# Stepwise changes to a nanobody against a YhgA-like transposase

The surface covered by the nanobody combined an acidic helical stretch of the target with neighbouring strands bearing both charged and hydrophobic side chains. The target was a YhgA-like transposase from Peptostreptococcaceae, or possibly one domain of it.

Target sequence: MDLTKIENLFNEEINFNELKQNTINYIKNLLENYKDTFLIECIDDLPEDMLFKDLDIEYNRTEIILNKDCKAKPSFRLVFKLINPITEDPLYIYEVEYNNSGEFSDEFLIDYYKSF

Starting nanobody: QVQLVESGGGLVQAGGTLKLSCAASGSTSNIYRMAWYRQAPGKQRELVASINDKGRPFYADSVKGRFTISKDNAENTLYLRMNSLKPEDTAVYYCKANANINGYNPSYWGQGTQVTVSS

Predicted starting complex, target first:
């Protein structure tokens, strides 16, 4: 079994490099406009003098969700770290979910420590 | 698994008040955020209000000052109190819950409740 062959086919099918960059651009816009988004829920959790727009976005991994209950179609998520640019410590995991057709379907902001 | 059941929708005249409820059941201890979304015919589903596990809310600009989100943790029930309703608030309102289970981050949706605001 060679999962690299599966990875290559998946990345070609979704046009991975383009999708990743588009997703990063989406997250950048969300962080820049955080006051108008759900991110305002977490503003007091950031270090003093730090804003969401200051965070670095680092691609972490892709998760493919297969064999779902009730014959639901597959989906996948692009997973990123949101990183303090001064300390280089990750503060959050940001996940963007795409459905079986490659369309945006959901997103999640998770405290980095809860992701373990 | 988490099940979400919305209630409290209905027909109301402009300027009126409604209170929506979303009862959560099942494995609810891992829920860290709940939200109300709405979808009007022919439009995309949009976030209306949300609340995290610290009780901190977010409100869309279109509803600030008119809507109040709250959660009763003892009853595992999310509420949306909607005051000063406008015809533009007419939509199906959906409850959503975000959970974290050992790094798995599912979301759960209710089936929706209709709100209709007549002029």

None of these binders was made or tested; all structures and binding effects were predicted. Residues are numbered sequentially along each chain, not by an antibody scheme. Each step applied one or more swaps to the baseline, the best binder up to that point. Residues belong to the binder unless assigned to the target.

1. The swap p.Phe58Thr replaced a CDR2 ring that lay against target Asp36, Thr37, Phe38, Ile40 and Glu41. In short, predicted binding was far worse. The variant could not be placed reliably on the target, probably because a small, polar threonine could not cover the same surface.

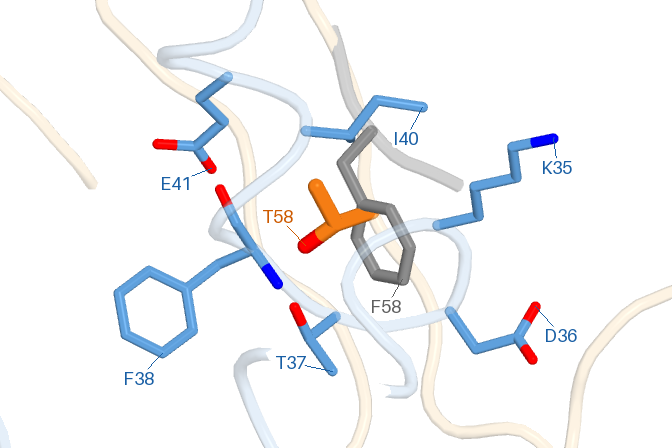
The p.Phe58Thr site, with the old side chain gray, the new one orange, and target residues including Asp36, Thr37, Phe38, Ile40 and Glu41 blue. Only one of the repeated predictions is pictured each time, with dashes for its possible hydrogen bonds; the description keeps to bonds found in a majority of the models.

2. In p.Tyr32Phe + p.Asn100Leu, the CDR1 tyrosine had grazed target Phe108, Leu109, Ile110 and Lys114, and the CDR3 asparagine had rested on that lysine. For this binder, the pair was predicted to hinder binding. Both new side chains packed against target Ile110, and contacts formed elsewhere, but binder Arg33 lost its hold on target Phe38 and Glu41. That loss may have outweighed the added hydrophobic packing.

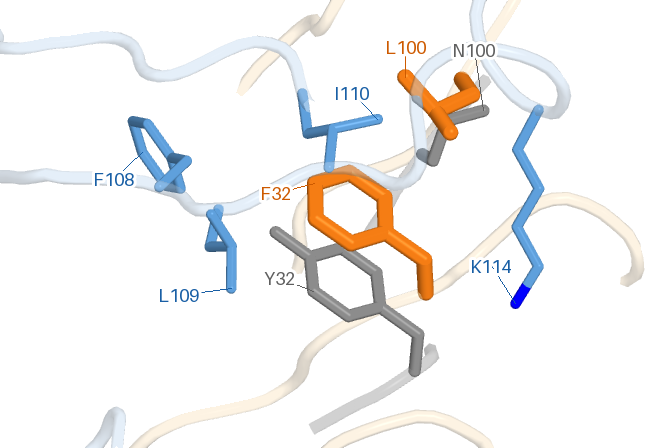
The swaps p.Tyr32Phe + p.Asn100Leu beside target Phe108, Leu109, Ile110 and Lys114.

3. The pair p.Tyr32Asp + p.Arg56Gln changed the same tyrosine and a CDR2 arginine that leaned on target Glu41 and formed a salt bridge with target Asp45. Modelled affinity weakened greatly. No dependable bound arrangement emerged. Adding a negative charge while removing a positive one probably suited this acidic surface poorly.

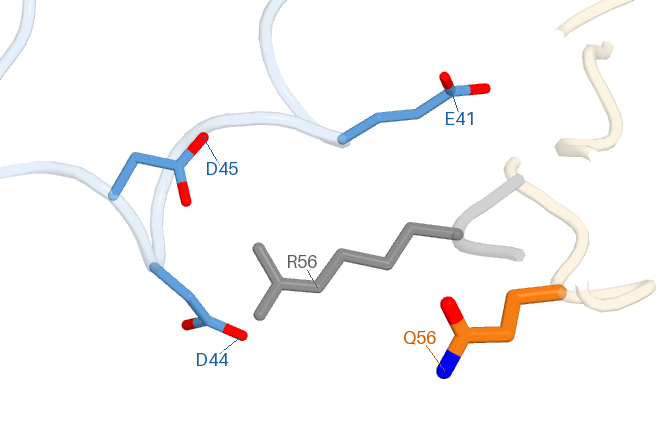
The p.Arg56Gln site with target Glu41, Asp44 and Asp45.

4. With p.Phe58Leu, an aliphatic side chain replaced the ring lying across target Asp36, Thr37, Phe38, Ile40 and Glu41. As the predictions had it, this was a large loss for binding. The binder's position became uncertain. Since neither leucine nor threonine could stand in, the site seemed to need the broad, flat ring as well as hydrophobicity.

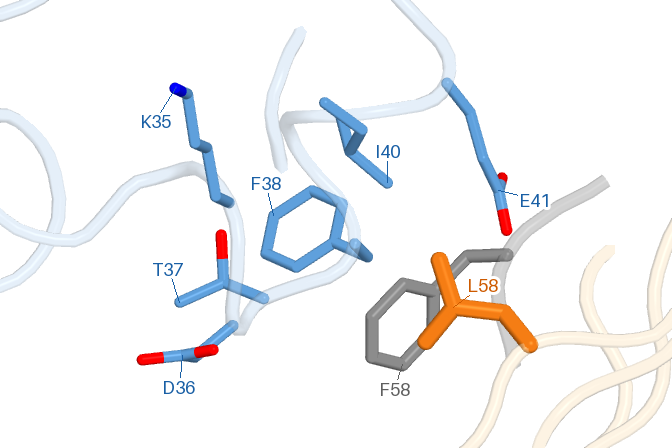
The p.Phe58Leu site with target Asp36, Thr37, Phe38, Ile40 and Glu41.

5. The swaps p.Ser50Glu + p.Asn52Lys altered two CDR2 residues that hydrogen-bonded to target Glu41, the asparagine to its backbone. Swapping them in left a much weaker predicted binder. No convincing complex was obtained. Longer side chains may have disrupted these close bonds, and Glu50 would have brought a like charge toward the target glutamate.

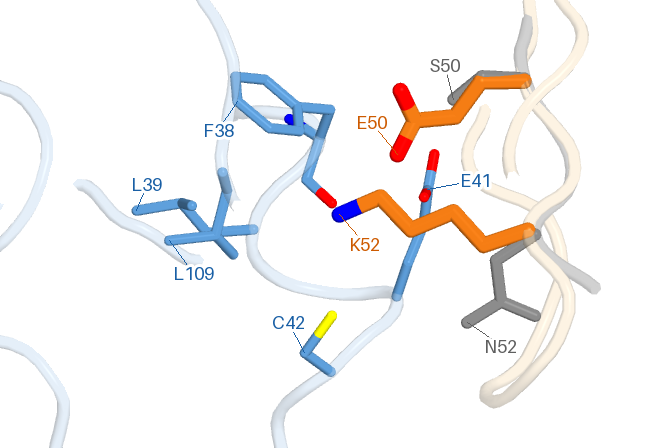
The p.Ser50Glu + p.Asn52Lys variant laid onto the baseline pose, near target Phe38, Glu41 and Leu109.

6. In p.Arg33Lys + p.Lys96Pro, CDR1 Arg33 had lain against target Phe38 and paired with target Glu41, while CDR3 Lys96 had paired with target Asp106. The computed verdict was, in brief, much worse. The variant had no well-defined placement. Proline removed a charge and may have distorted the base of CDR3, while lysine lacked arginine's flat guanidinium group; either could have been responsible.

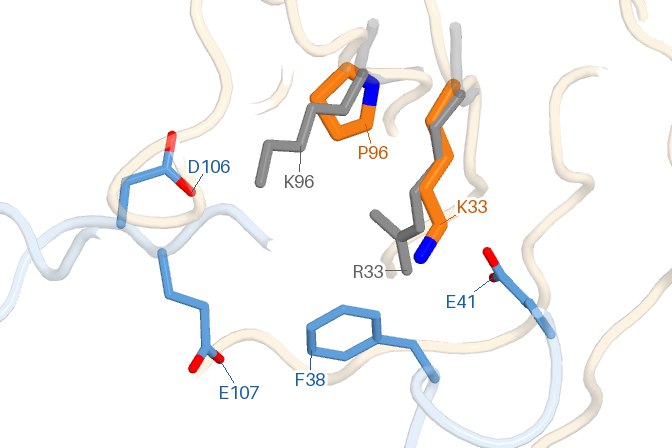
The p.Arg33Lys + p.Lys96Pro variant laid onto the baseline pose, near target Phe38, Glu41, Asp106 and Glu107.

7. The combination p.Phe58Thr + p.Asn98Met again removed the ring beside target Phe38, along with a CDR3 asparagine that brushed target Phe108. In this nanobody, it severely hindered predicted binding. Contacts could not be assigned with confidence. Thr58 alone had behaved similarly, so methionine evidently offered no rescue.

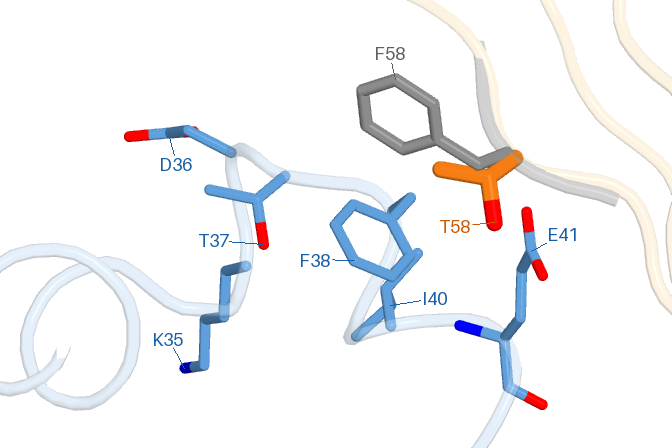
The p.Phe58Thr swap, laid onto the baseline pose, beside target Asp36, Thr37, Phe38, Ile40 and Glu41.

8. The swap p.Pro106Asp, still made on the starting design, replaced a CDR3 proline that scarcely reached target Arg77. Predicted affinity improved, and the variant became the baseline. Binder Asp106 formed salt bridges with target Lys68 and Arg77, despite lying near target Glu97. Binder Asn105 gained packing against target Phe108 but lost its hydrogen bond to target Glu95. The charge pairs plausibly helped, though freeing the backbone from proline may also have mattered.

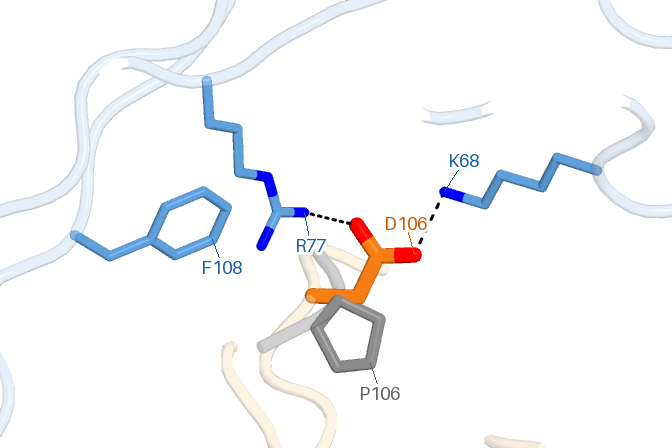
The p.Pro106Asp site with target Lys68, Arg77 and Phe108.

9. The pair p.Tyr32Phe + p.Lys54Ala changed the tyrosine skimming target Phe108, Leu109 and Ile110, and a CDR2 lysine paired with target Asp45. By the modelling, it was a heavy loss for binding. Phe32 made only glancing contact and Ala54 none that persisted. Although CDR3 gained some packing, binder Asp106 lost its bridge to target Lys68. The two missing salt bridges offered a likely explanation.

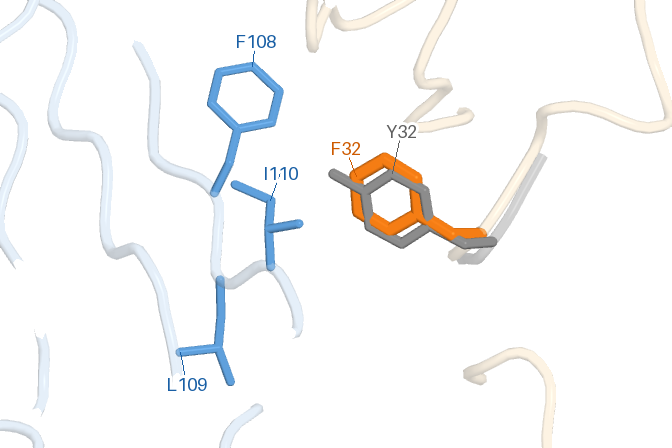
The p.Tyr32Phe site with target Phe108, Leu109 and Ile110.

10. In p.Arg33Met + p.Ile51Asn, the arginine had engaged target Phe38 and Glu41, while the CDR2 isoleucine had only grazed that glutamate. These swaps left a binder expected to bind more weakly. Met33 found no lasting partner. Asn51 made a backbone hydrogen bond to target Glu41, and binder Lys54 gained a bridge to target Asp111, but such additions apparently did not make up for the arginine.

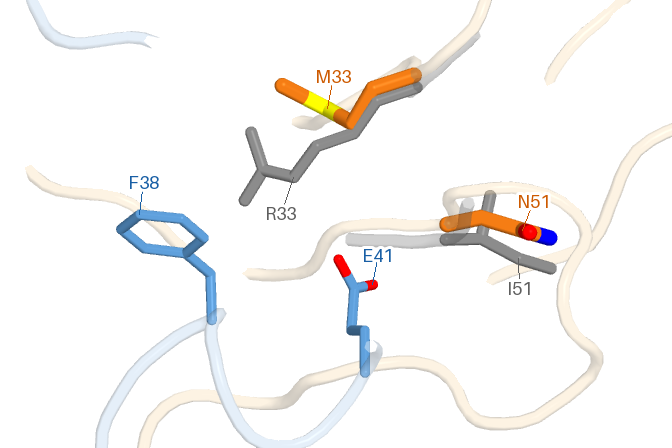
The swaps p.Arg33Met + p.Ile51Asn beside target Phe38 and Glu41.

11. The swaps p.Arg56Glu + p.Ser107Val affected two loops. In this baseline, Arg56 bonded to the backbone of target Ile40, lay against target Glu41 and paired with target Asp44; CDR3 Ser107 hydrogen-bonded to target Asp106. Put briefly, the prediction was far worse. No reliable binding position was found. Glutamate was probably repelled by the acidic helix, and valine had no hydroxyl to offer.

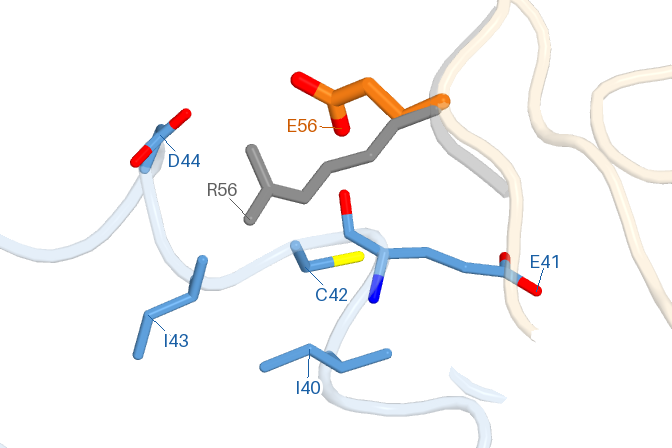
The p.Arg56Glu swap, laid onto the baseline pose, beside target Ile40, Glu41 and Asp44.

12. The pair p.Tyr32Trp + p.Arg56Thr enlarged the ring bordering target Ile110 and replaced the arginine paired with target Asp44. For this design, the change greatly impaired computed binding. Trp32 remained marginal, and Thr56 kept only the packing against target Glu41. Binder Asp106 also lost its bridge to target Lys68. The result suggested that position 56 needed reach and positive charge, although tryptophan's share was unresolved.

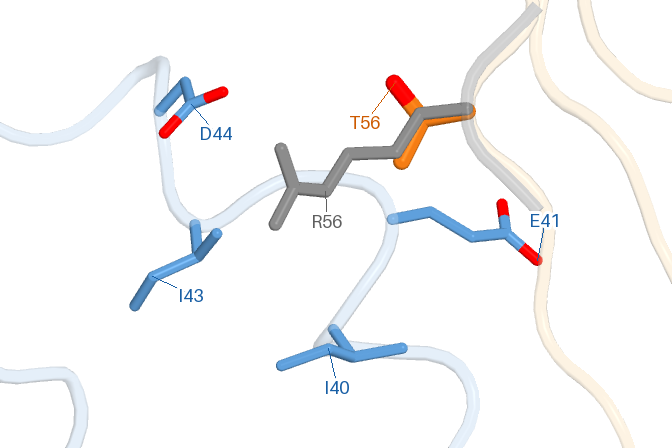
The p.Arg56Thr site with target Ile40, Glu41, Ile43 and Asp44.

13. In p.Tyr32Val + p.Pro57Tyr, both old residues had made light contact: the tyrosine with target Phe108, Leu109 and Ile110, the CDR2 proline with target Ile40 and Glu41. Predicted affinity fell. Val32 had no consistent contact, Tyr57 stayed peripheral, and binder Arg56 lost its bridge to target Asp44. The proline may have helped orient its arginine neighbour.

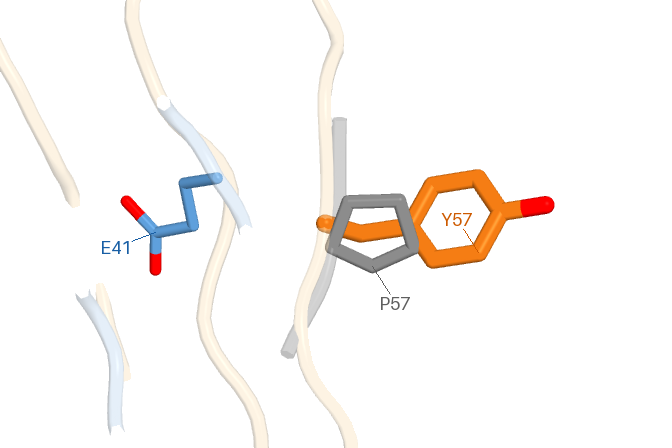
The p.Pro57Tyr site with target Glu41.

14. The swaps p.Tyr104Glu + p.Asn105Pro lay in CDR3. Tyr104 had brushed target Ile65, Lys68 and Arg77; Asn105 had made a backbone hydrogen bond to target Arg77 and rested on target Phe108 and Ile110. On the computed evidence, this was a gain for binding, and both swaps joined Asp106 in the baseline. Pro105 kept the asparagine's contacts and added packing against target Glu95. Binder Tyr32 settled onto target Ile110, and binder Asn100 bonded to the backbone of target Lys114. Glu104 sat near the like charge of target Glu63, so stiffening of the loop by proline seemed the likelier benefit, though it was not isolated.

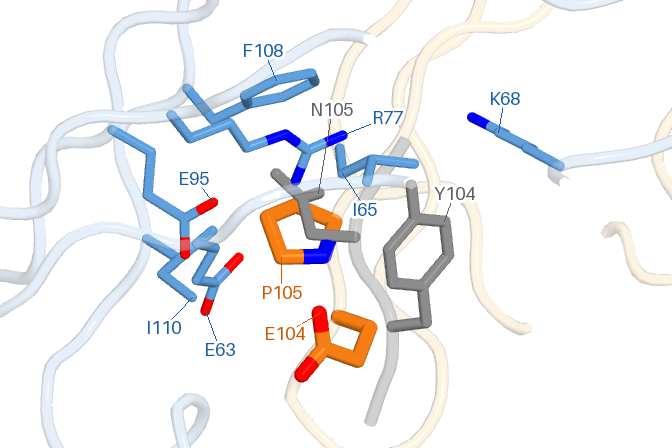
The swaps p.Tyr104Glu + p.Asn105Pro among target Glu63, Arg77, Glu95, Phe108 and Ile110.

15. The pair p.Asn102Asp + p.Pro105Asn changed a CDR3 residue without a regular target partner and the proline seated on target Glu95, Phe108 and Ile110. Introducing it gave a weaker binder in the model. Asp102 remained unengaged, Asn105 lacked the packing against target Glu95, and binder Tyr32 no longer packed against target Ile110. This fitted a useful role for Pro105, without excluding a cost from the added negative charge.

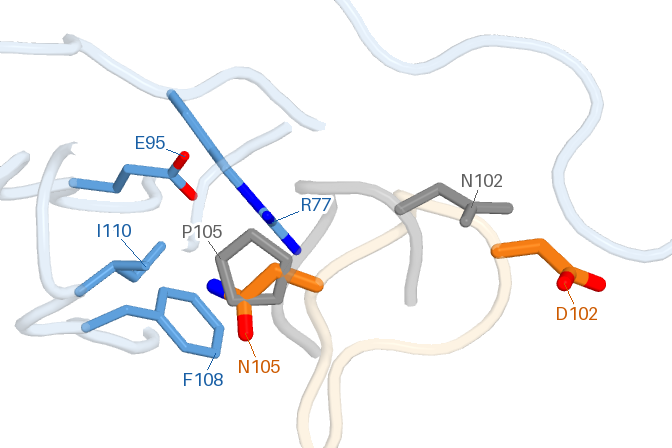
The swaps p.Asn102Asp + p.Pro105Asn with target Arg77, Glu95, Phe108 and Ile110.

16. With p.Pro105Asn + p.Asp106Pro, two starting residues returned, replacing that same proline and the aspartate paired with target Lys68 and Arg77. In sum, expected binding was much worse. Asn105 hydrogen-bonded to target Glu95 but did not pack against target Phe108, and Pro106 held no stable contact. Moving proline along by one position probably shaped the loop less favorably, besides removing the salt bridges.

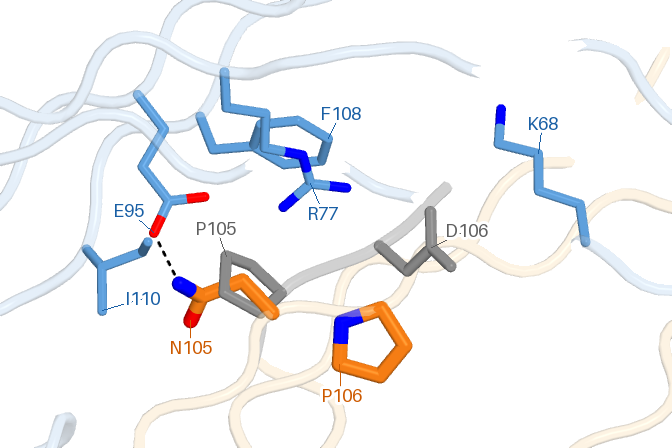
The swaps p.Pro105Asn + p.Asp106Pro with target Lys68, Arg77, Glu95, Phe108 and Ile110.

17. The swap p.Gly103Gln added a side chain where CDR3 passed lightly over target Ile110, Lys114, Ser115 and Phe116. Here it was predicted to hinder binding. Gln103 packed against target Phe116 and hydrogen-bonded to its backbone, while binder Arg56 lost packing against target Ile43. These contacts did not readily explain the decline; the loop may have relied on glycine's conformational freedom.

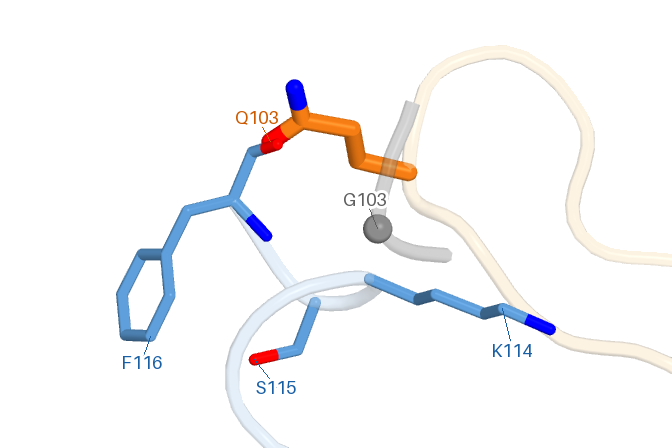
The p.Gly103Gln site with target Lys114, Ser115 and Phe116.

18. In p.Glu104Arg + p.Asp106Tyr, the glutamate had faced target Glu63, and the aspartate had bridged target Lys68 and Arg77 close to target Glu97. Modelled affinity improved, and this variant became the baseline. Arg104 formed a salt bridge with target Glu63, although target Arg61 and Arg77 were nearby. Tyr106 merely grazed target Phe108. The new pairing and relief of repulsion between acids apparently outweighed the lost bridges, but neither swap could be credited alone.

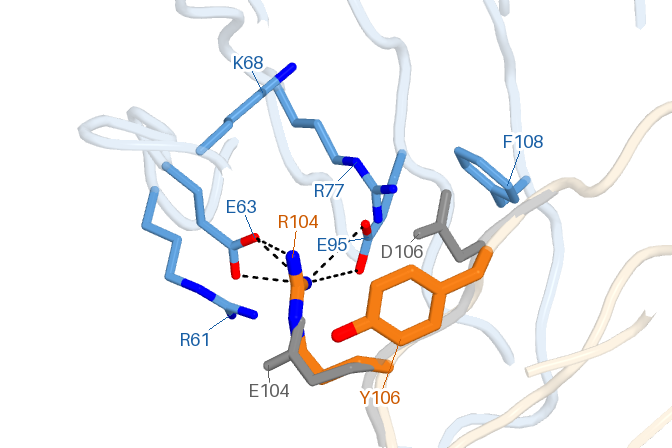
The swaps p.Glu104Arg + p.Asp106Tyr among target Arg61, Glu63, Lys68, Arg77 and Phe108.

19. The swap p.Arg33Ile replaced the arginine that lay against target Phe38 and formed a salt bridge with target Glu41. Swapping in isoleucine left a far weaker predicted binder. Ile33 hardly reached the glutamate, and binder Tyr32 lost its packing against target Ile110. Made alone, this swap gave the clearest sign that the site needed arginine's long, charged side chain.

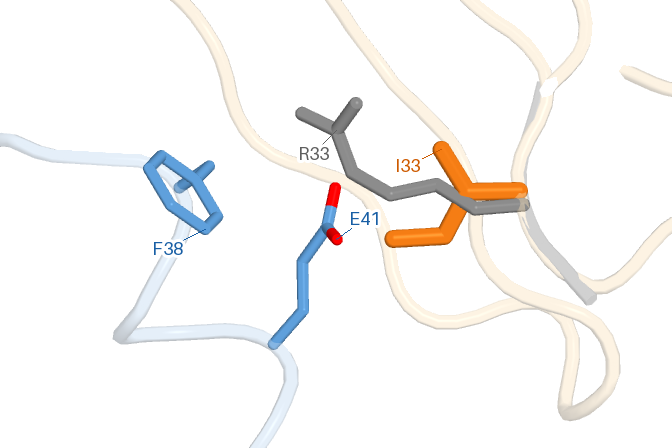
The p.Arg33Ile site with target Phe38 and Glu41.

The best design was that of step 18, which differed from the start by p.Tyr104Arg + p.Asn105Pro + p.Pro106Tyr. Its predicted binding was far better than that of the starting nanobody, and its interface was modelled with confidence.

Final nanobody: QVQLVESGGGLVQAGGTLKLSCAASGSTSNIYRMAWYRQAPGKQRELVASINDKGRPFYADSVKGRFTISKDNAENTLYLRMNSLKPEDTAVYYCKANANINGRPYSYWGQGTQVTVSS

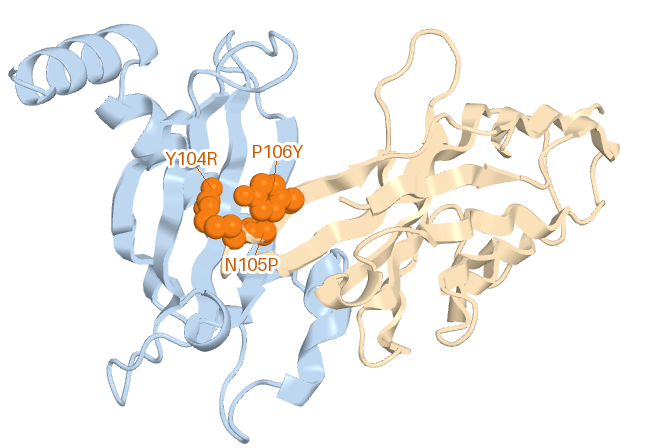
The whole final complex, with the target pale blue, the binder pale orange and the side chains that differ from the start as orange spheres.

Against the target's acidic helix, the predictions favored keeping the original CDR1 and CDR2. Single swaps supported an aromatic ring at binder position 58 and arginine at 33, the latter paired with target Glu41. Combined swaps pointed less directly to small hydrogen-bonding residues at 50 and 52, positive side chains at 54 and 56 near target Asp44 and Asp45, and binder Lys96 and Ser107 as partners for target Asp106.

Over the strands, the predictions favored glycine at binder position 103, arginine at 104 opposite target Glu63, and proline at 105 against target Glu95, Phe108 and Ile110. Position 106 did well with aspartate or, alongside Arg104, tyrosine. No variant lacking Tyr32 was retained, although that residue was never changed alone. The changes to avoid, by these predictions, were proline at 106, acidic side chains facing the helix, and extra contacts obtained at the expense of the network around target Glu41.